Editing a nanobody against a VapC family toxin, one mutant at a time

The target is a type II toxin-antitoxin system VapC family toxin from Candidatus Woesearchaeota, possibly one domain of it: MRYFFDTYALVEIAEGSLSYEKYLESDAVTLKDNLAELYYFLLKKYDDKTADFFLDKFSKIAVELPITFIAKAMIFKHNHTKTRFSYIDCLGYIYSLENKRIFLTGDRAFEGMENVELVR
The binder is a nanobody, numbered here straight along its chain, and it starts as: QVQLQESGGGLVQAGGSLRLSCAASGSVSDGNDKGWYRQAPGKQREFVAISDPNEGATAGSVKGRFTISRDNAKNTVYLQMNSLEPEDTAVYYCNVWLYLRIYWGQGTQVTVSA

Here is the predicted structure of the unmutated complex.
Amino acid sequence: MRYFFDTYALVEIAEGSLSYEKYLESDAVTLKDNLAELYYFLLKKYDDKTADFFLDKFSKIAVELPITFIAKAMIFKHNHTKTRFSYIDCLGYIYSLENKRIFLTGDRAFEGMENVELVR
Amino acid sequence: QVQLQESGGGLVQAGGSLRLSCAASGSVSDGNDKGWYRQAPGKQREFVAISDPNEGATAGSVKGRFTISRDNAKNTVYLQMNSLEPEDTAVYYCNVWLYLRIYWGQGTQVTVSA
């Protein structure tokens, strides 16, 4: 299966969540923006050496966001203001739809949405 | 395939020390990152330390009280835990990373009494 790891998924994997183990064998990608969020989470909870390790580990699956997806993602955000998705949530979700990848998250804000696998 | 055997856990008083060991076997080499996680009762598993094989040195992740080390000849990674506190009470799991895939040991209990 082909996945997109959002920041929630990256954090769960870094912290050793058993719920996310089966996805580590998948064809997965993430955005550099998600890695920035991961880095900051790890920096706050642990230290810079820990954050460096996981940034390096996941950099191997980082992809660039094509410029043409920015407009689509921001239009999506504009049309979903009540859910209060972050900019990065919208970028990752639209990237996932456009590249036929399943958006992997535990964020309940995505519950019931198309192309989402919700794992807590 | 990959097998991990933790040992060295037990009961210790606050301020004490323990050394955990994890012997790895199967499809595991010196080039694979090896580390320690822990899970306290009612909490999610959390990262403790990782040994990066590229430079042969790693930083302890728990405020300088814990130090990770390795013995490549025995394919074993160690966690030296000093100045233990009751909040360190948890099951400690060894792991190894093969690229993005994680293999886990069965865990060893560490209990720190006040």
Everything I say about structure or binding is computed by a prediction model; none of it has been measured at the bench.

The first mutant carries three substitutions: D33Y in CDR1, and I50H and A59G in CDR2. In the starting design, D33 packs against the target's F53 and forms a salt bridge with its K57. I50 also rests on F53, while A59 has no steady contact. Predicted affinity falls sharply, and the starting design remains the current lead. The model offers no pose reliable enough to read new contacts from. Removing the negative charge beside K57 may contribute, but three changes arrive together, so none can be blamed alone.

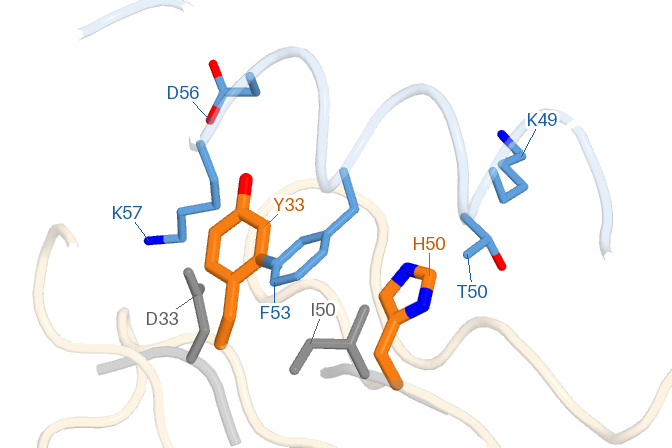
D33Y and I50H, old side chains gray and new ones orange, near target residues K49, T50, F53, D56 and K57 in blue. The close-ups each come from a single predicted structure, whose polar contacts are dashed; some don't hold up in repeat predictions, and the text doesn't count them.

Next come P53D and E55P in CDR2, with W97F in CDR3. Neither P53 nor E55 steadily touches the target. W97 does, lying against F54 and K57. This mutant is far inferior by the score, and the current lead is unchanged. Again there is no dependable pose. Two of the substitutions add or remove a proline, which can alter a loop's shape, but the trial doesn't separate that from the change at W97.

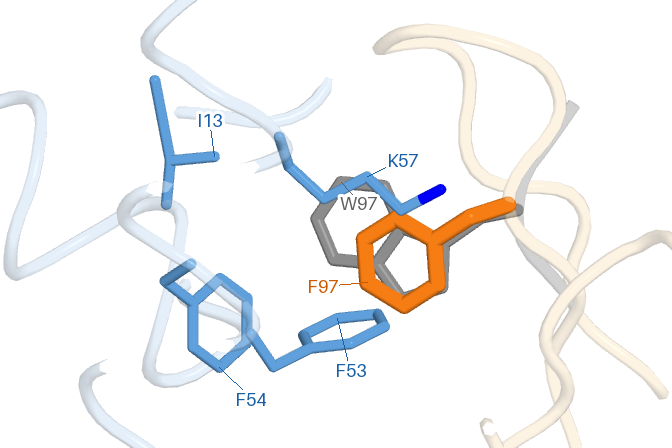
W97F, with target residues I13, F53, F54 and K57.

Now W97 changes by itself: W97N. The residue being replaced is the same large aromatic, packed on F54 and K57 of the target. There is a large predicted loss, and the lead stays put. The new side chain can't be placed with confidence. Asparagine is polar and much shorter than tryptophan, so it is probably too small to fill the same space.

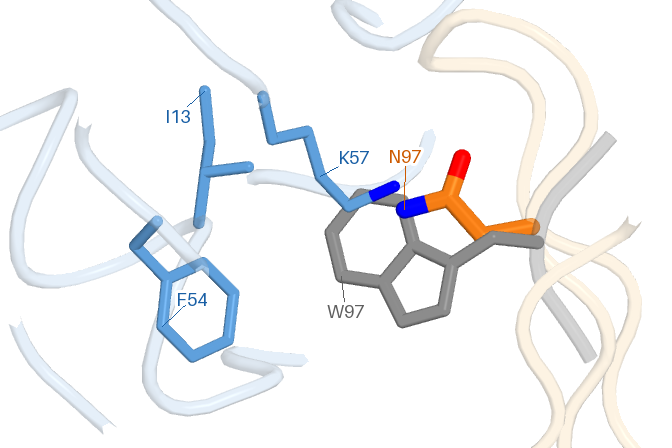
W97N, with target residues I13, F54 and K57.

We move along CDR3 to R101L. R101 packs on the target's E25 and pairs with it in a salt bridge. The substitution is predicted to be harmless: the score hardly moves, and R101 stays in the current lead. L101 still packs on E25, though the salt bridge is gone. That suggests the charge pair adds little here beyond the packing.

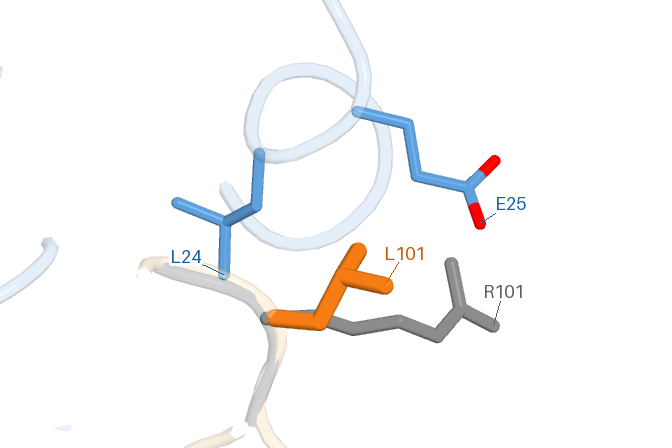
R101L, with target residues L24 and E25.

Back to CDR1, for D33T. The aspartate, remember, packs on F53 and holds a salt bridge with K57. The mutant underperforms in silico, so D33 is kept. T33 still touches F53 and K57, and even makes a hydrogen bond to K57. What it lacks is the negative charge, and a neutral partner is probably a poorer match for a lysine.

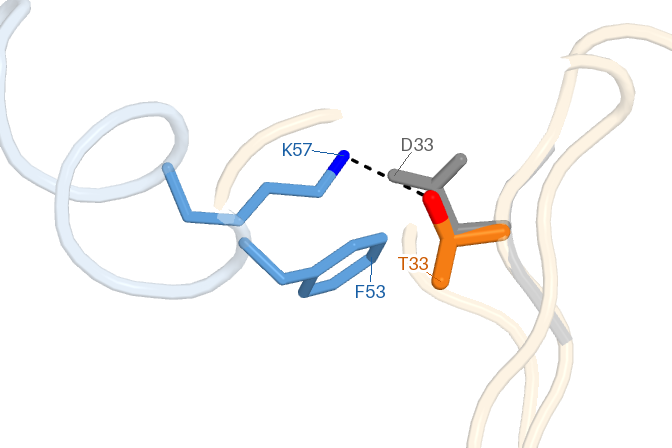
D33T, with target residues F53 and K57.

At position 101 again, the substitution is now R101E, which puts a negative side chain where the arginine met E25. Predicted affinity falls, and the current lead stands. E101 has no steady contact with the target. Elsewhere, R45 trades its packing on G16 for a hydrogen bond to that residue's backbone, and W97 now reaches F53. Two negative charges facing each other likely repel, which also fits the tolerance of neutral leucine here.

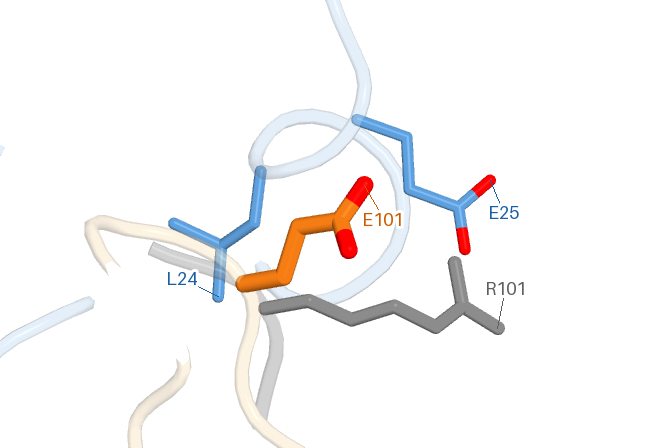
R101E, with target residues L24 and E25.

The next mutant is Y99G. Y99 sits in CDR3 and packs on the target's K60; glycine removes the whole side chain. The mutant outperforms in silico, and it becomes the current lead. G99 makes only a faint contact with K57, so the contacts lost and gained don't explain the improvement. One guess is that a bulky side chain is simply a poor fit at this spot.

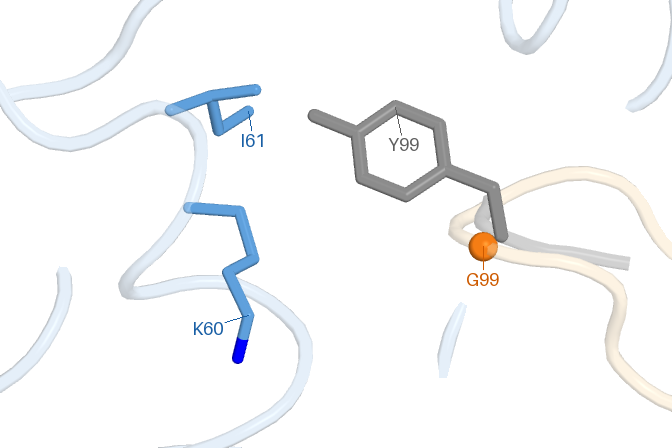
Y99G, with target residues K60 and I61.

On that new lead, we try L100V. L100 packs on K57, F58 and I61 of the target. The result is a predicted loss, so L100 stays. V100 keeps F58 and I61 but no longer packs on K57. There are shifts elsewhere too: D33 now packs on K57, R45 gains a hydrogen bond to the backbone of G16 and a salt bridge with E21, and R101 loses its salt bridge with E25. Valine is smaller than leucine, and probably covers less of this greasy patch.

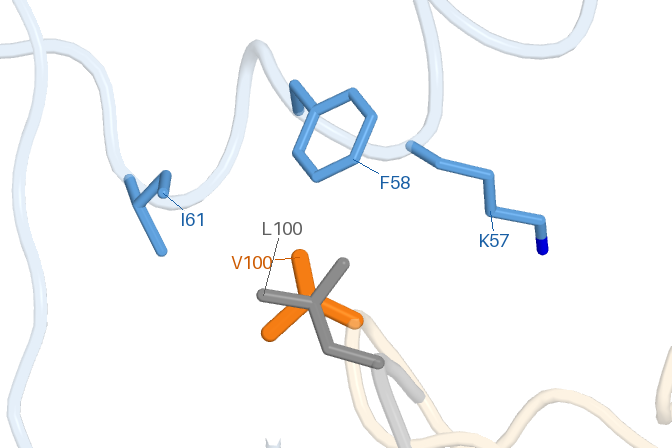
L100V, with target residues K57, F58 and I61.

W97F returns, this time alone. In the current lead, W97 packs on F53, F54 and K57. Predicted affinity is essentially level, and the lead keeps its tryptophan. F97 touches the same three residues, although R45 loses its packing on G16. One aromatic seems able to stand in for another. So W97F may not have been what sank the earlier triple mutant, though the background has changed since then.

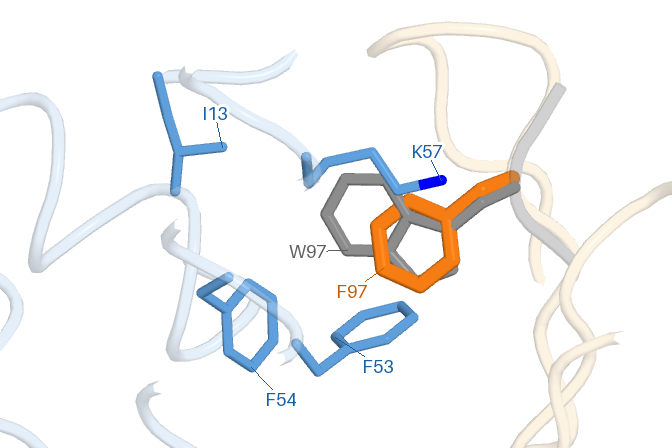
W97F in the current lead, with target residues I13, F53, F54 and K57.

Three neighbors in CDR3 now change at once: W97E, G99D and L100Y. Between them, the old residues cover F53, F54, K57, F58 and I61, with G99 contributing very little. Predicted affinity drops a long way, and the current lead survives. No trustworthy pose comes back. Two new negative charges and a larger side chain enter a tightly used loop, and the trial can't tell us which matters most.

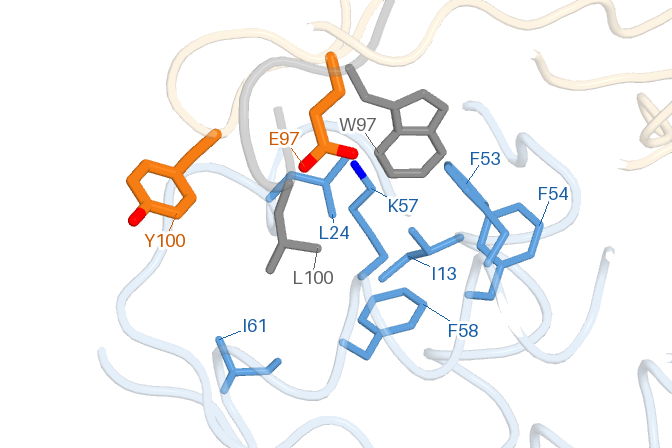
W97E and L100Y laid onto the earlier design's pose, with target residues I13, L24, F53, F54, K57, F58 and I61.

Next is I102Q, near the end of CDR3. I102 packs on the target's L24, one greasy side chain against another. The mutant is superior by the score and takes over as the current lead. Q102 forms a hydrogen bond to the backbone of I13. A polar side chain can satisfy a backbone group that isoleucine can't, which may account for the gain.

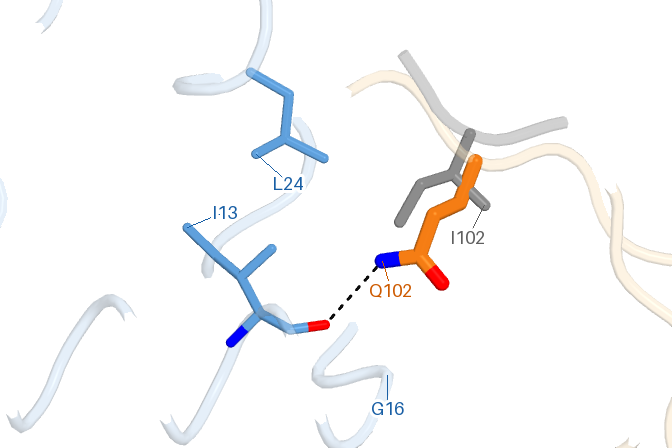
I102Q, with target residues I13, G16 and L24.

In CDR2 we have T58V. T58 has only a glancing contact with K49. The substitution makes no real difference to predicted affinity, and T58 stays in the lead. V58 brushes D47 and T50 instead. One marginal contact replaces another, so a flat result is unsurprising.

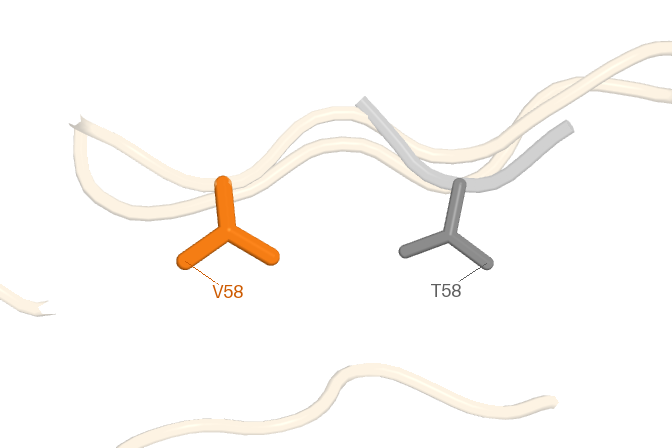
T58V, the old binder laid onto the new pose, with no target residue close enough to be drawn.

G99L puts a side chain back at position 99, where glycine just grazes K57. It is predicted to be harmful, and G99 is retained. L99 also only grazes K57, so the contacts don't account for the drop. Still, glycine now scores better than both tyrosine and leucine here, which is consistent with a preference for something small.

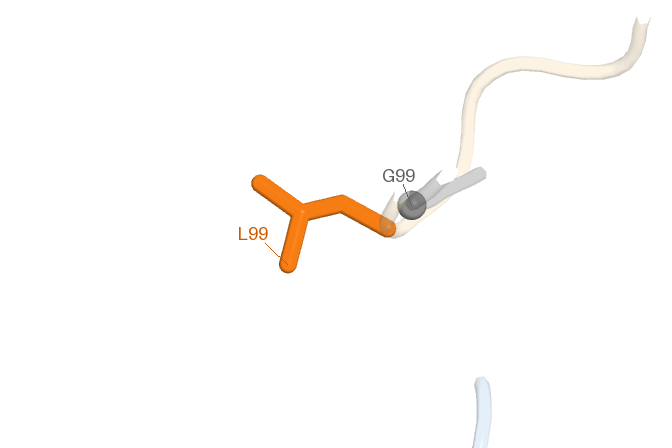
G99L, with no target residue close enough to be drawn.

E55D keeps the charge and shortens the side chain. E55 has no steady contact with the target. By the score, the mutant is on a par with the current lead, which is not replaced. D55 does gain a salt bridge with K49, yet no predicted benefit follows. A salt bridge near the edge of an interface can be worth little when water competes for both charges, and that may be so here.

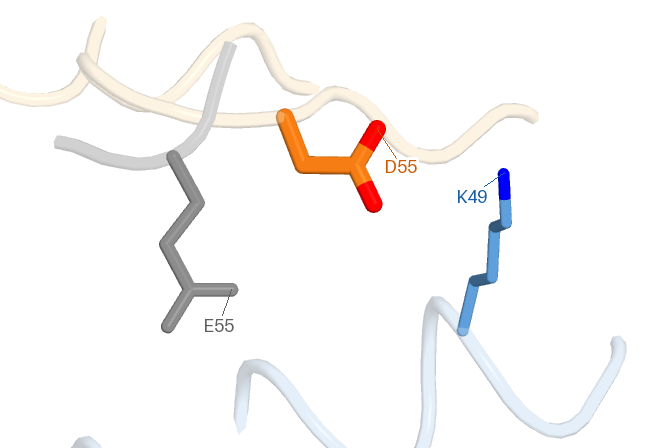
E55D, the old binder laid onto the new pose, with target residue K49.

Now a triple mutant: T58V, A59V and W97Q. In the current lead, T58 only skims K49, A59 packs on K49, and W97 covers F53, F54 and K57. This one shows a predicted gain and becomes the current lead. V58 now packs on K49, T50 and F53, V59 lightly meets D47 and T50, and Q97 hydrogen-bonds to K57. E46 gains a salt bridge with K45, and the backbones of A57 and G99 hydrogen-bond to K49 and K57. T58V was neutral alone, but A59V and W97Q were never tested singly, so the credit stays shared. Glutamine is longer than asparagine, which may help it reach K57.

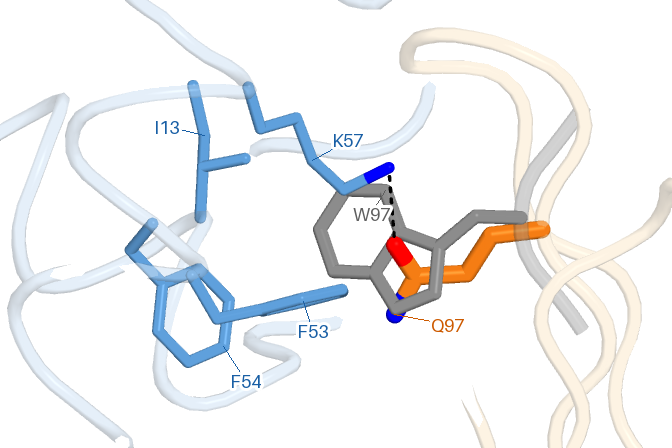
W97Q, with target residues I13, F53, F54 and K57.

The last mutant combines D33L, V59A and L100F. D33 packs on F53 and pairs with K57, V59 makes light contact with D47 and T50, and L100 packs on K57 and F58. Predicted affinity collapses, and the current lead holds. The pose is too uncertain to interpret. D33L removes the charge facing K57, a likely handicap, but its share can't be separated from the other two.

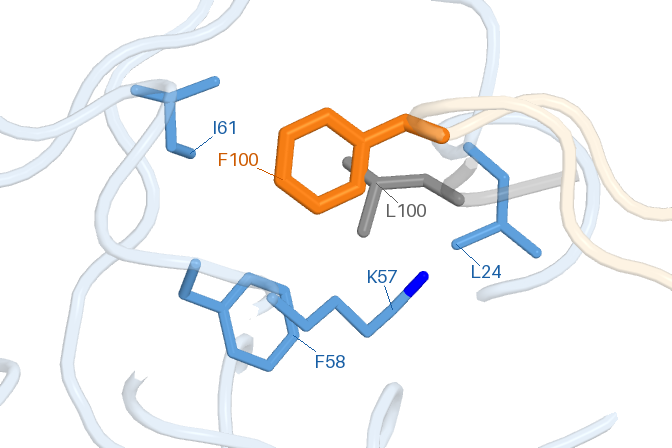
L100F, with target residues L24, K57, F58 and I61.

So the overall best is the T58V, A59V, W97Q mutant, which also carries Y99G and I102Q. It is predicted to be far better than the starting design, and its modelled interface is confident. Its sequence is: QVQLQESGGGLVQAGGSLRLSCAASGSVSDGNDKGWYRQAPGKQREFVAISDPNEGAVVGSVKGRFTISRDNAKNTVYLQMNSLEPEDTAVYYCNVQLGLRQYWGQGTQVTVSA

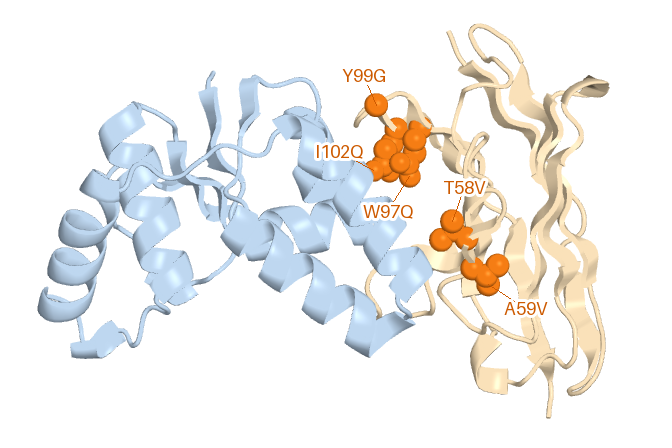
The whole final complex, target pale blue and binder pale orange, with side chains that differ from the start as orange spheres.

What, then, do the predictions favor against this target? At position 33, keep an aspartate for K57; threonine alone scores worse. At 100, keep leucine on K57 and F58; valine is a step down, and the larger aromatics appeared only in failed combinations. At 99, choose glycine over tyrosine or leucine. At 102, glutamine, bonded to the backbone of I13, beats isoleucine.

Position 101 accepts arginine or leucine beside E25, but not glutamate. Position 97 takes tryptophan or phenylalanine, and glutamine works alongside T58V and A59V; asparagine looks poor. Valines at 58 and 59 belong to a winning set, with their separate shares unknown. The framework residues Y37, F47 and W104 also contact the target, but were never varied. Above all, avoid negative charge near E25, and be wary of losing it near K57.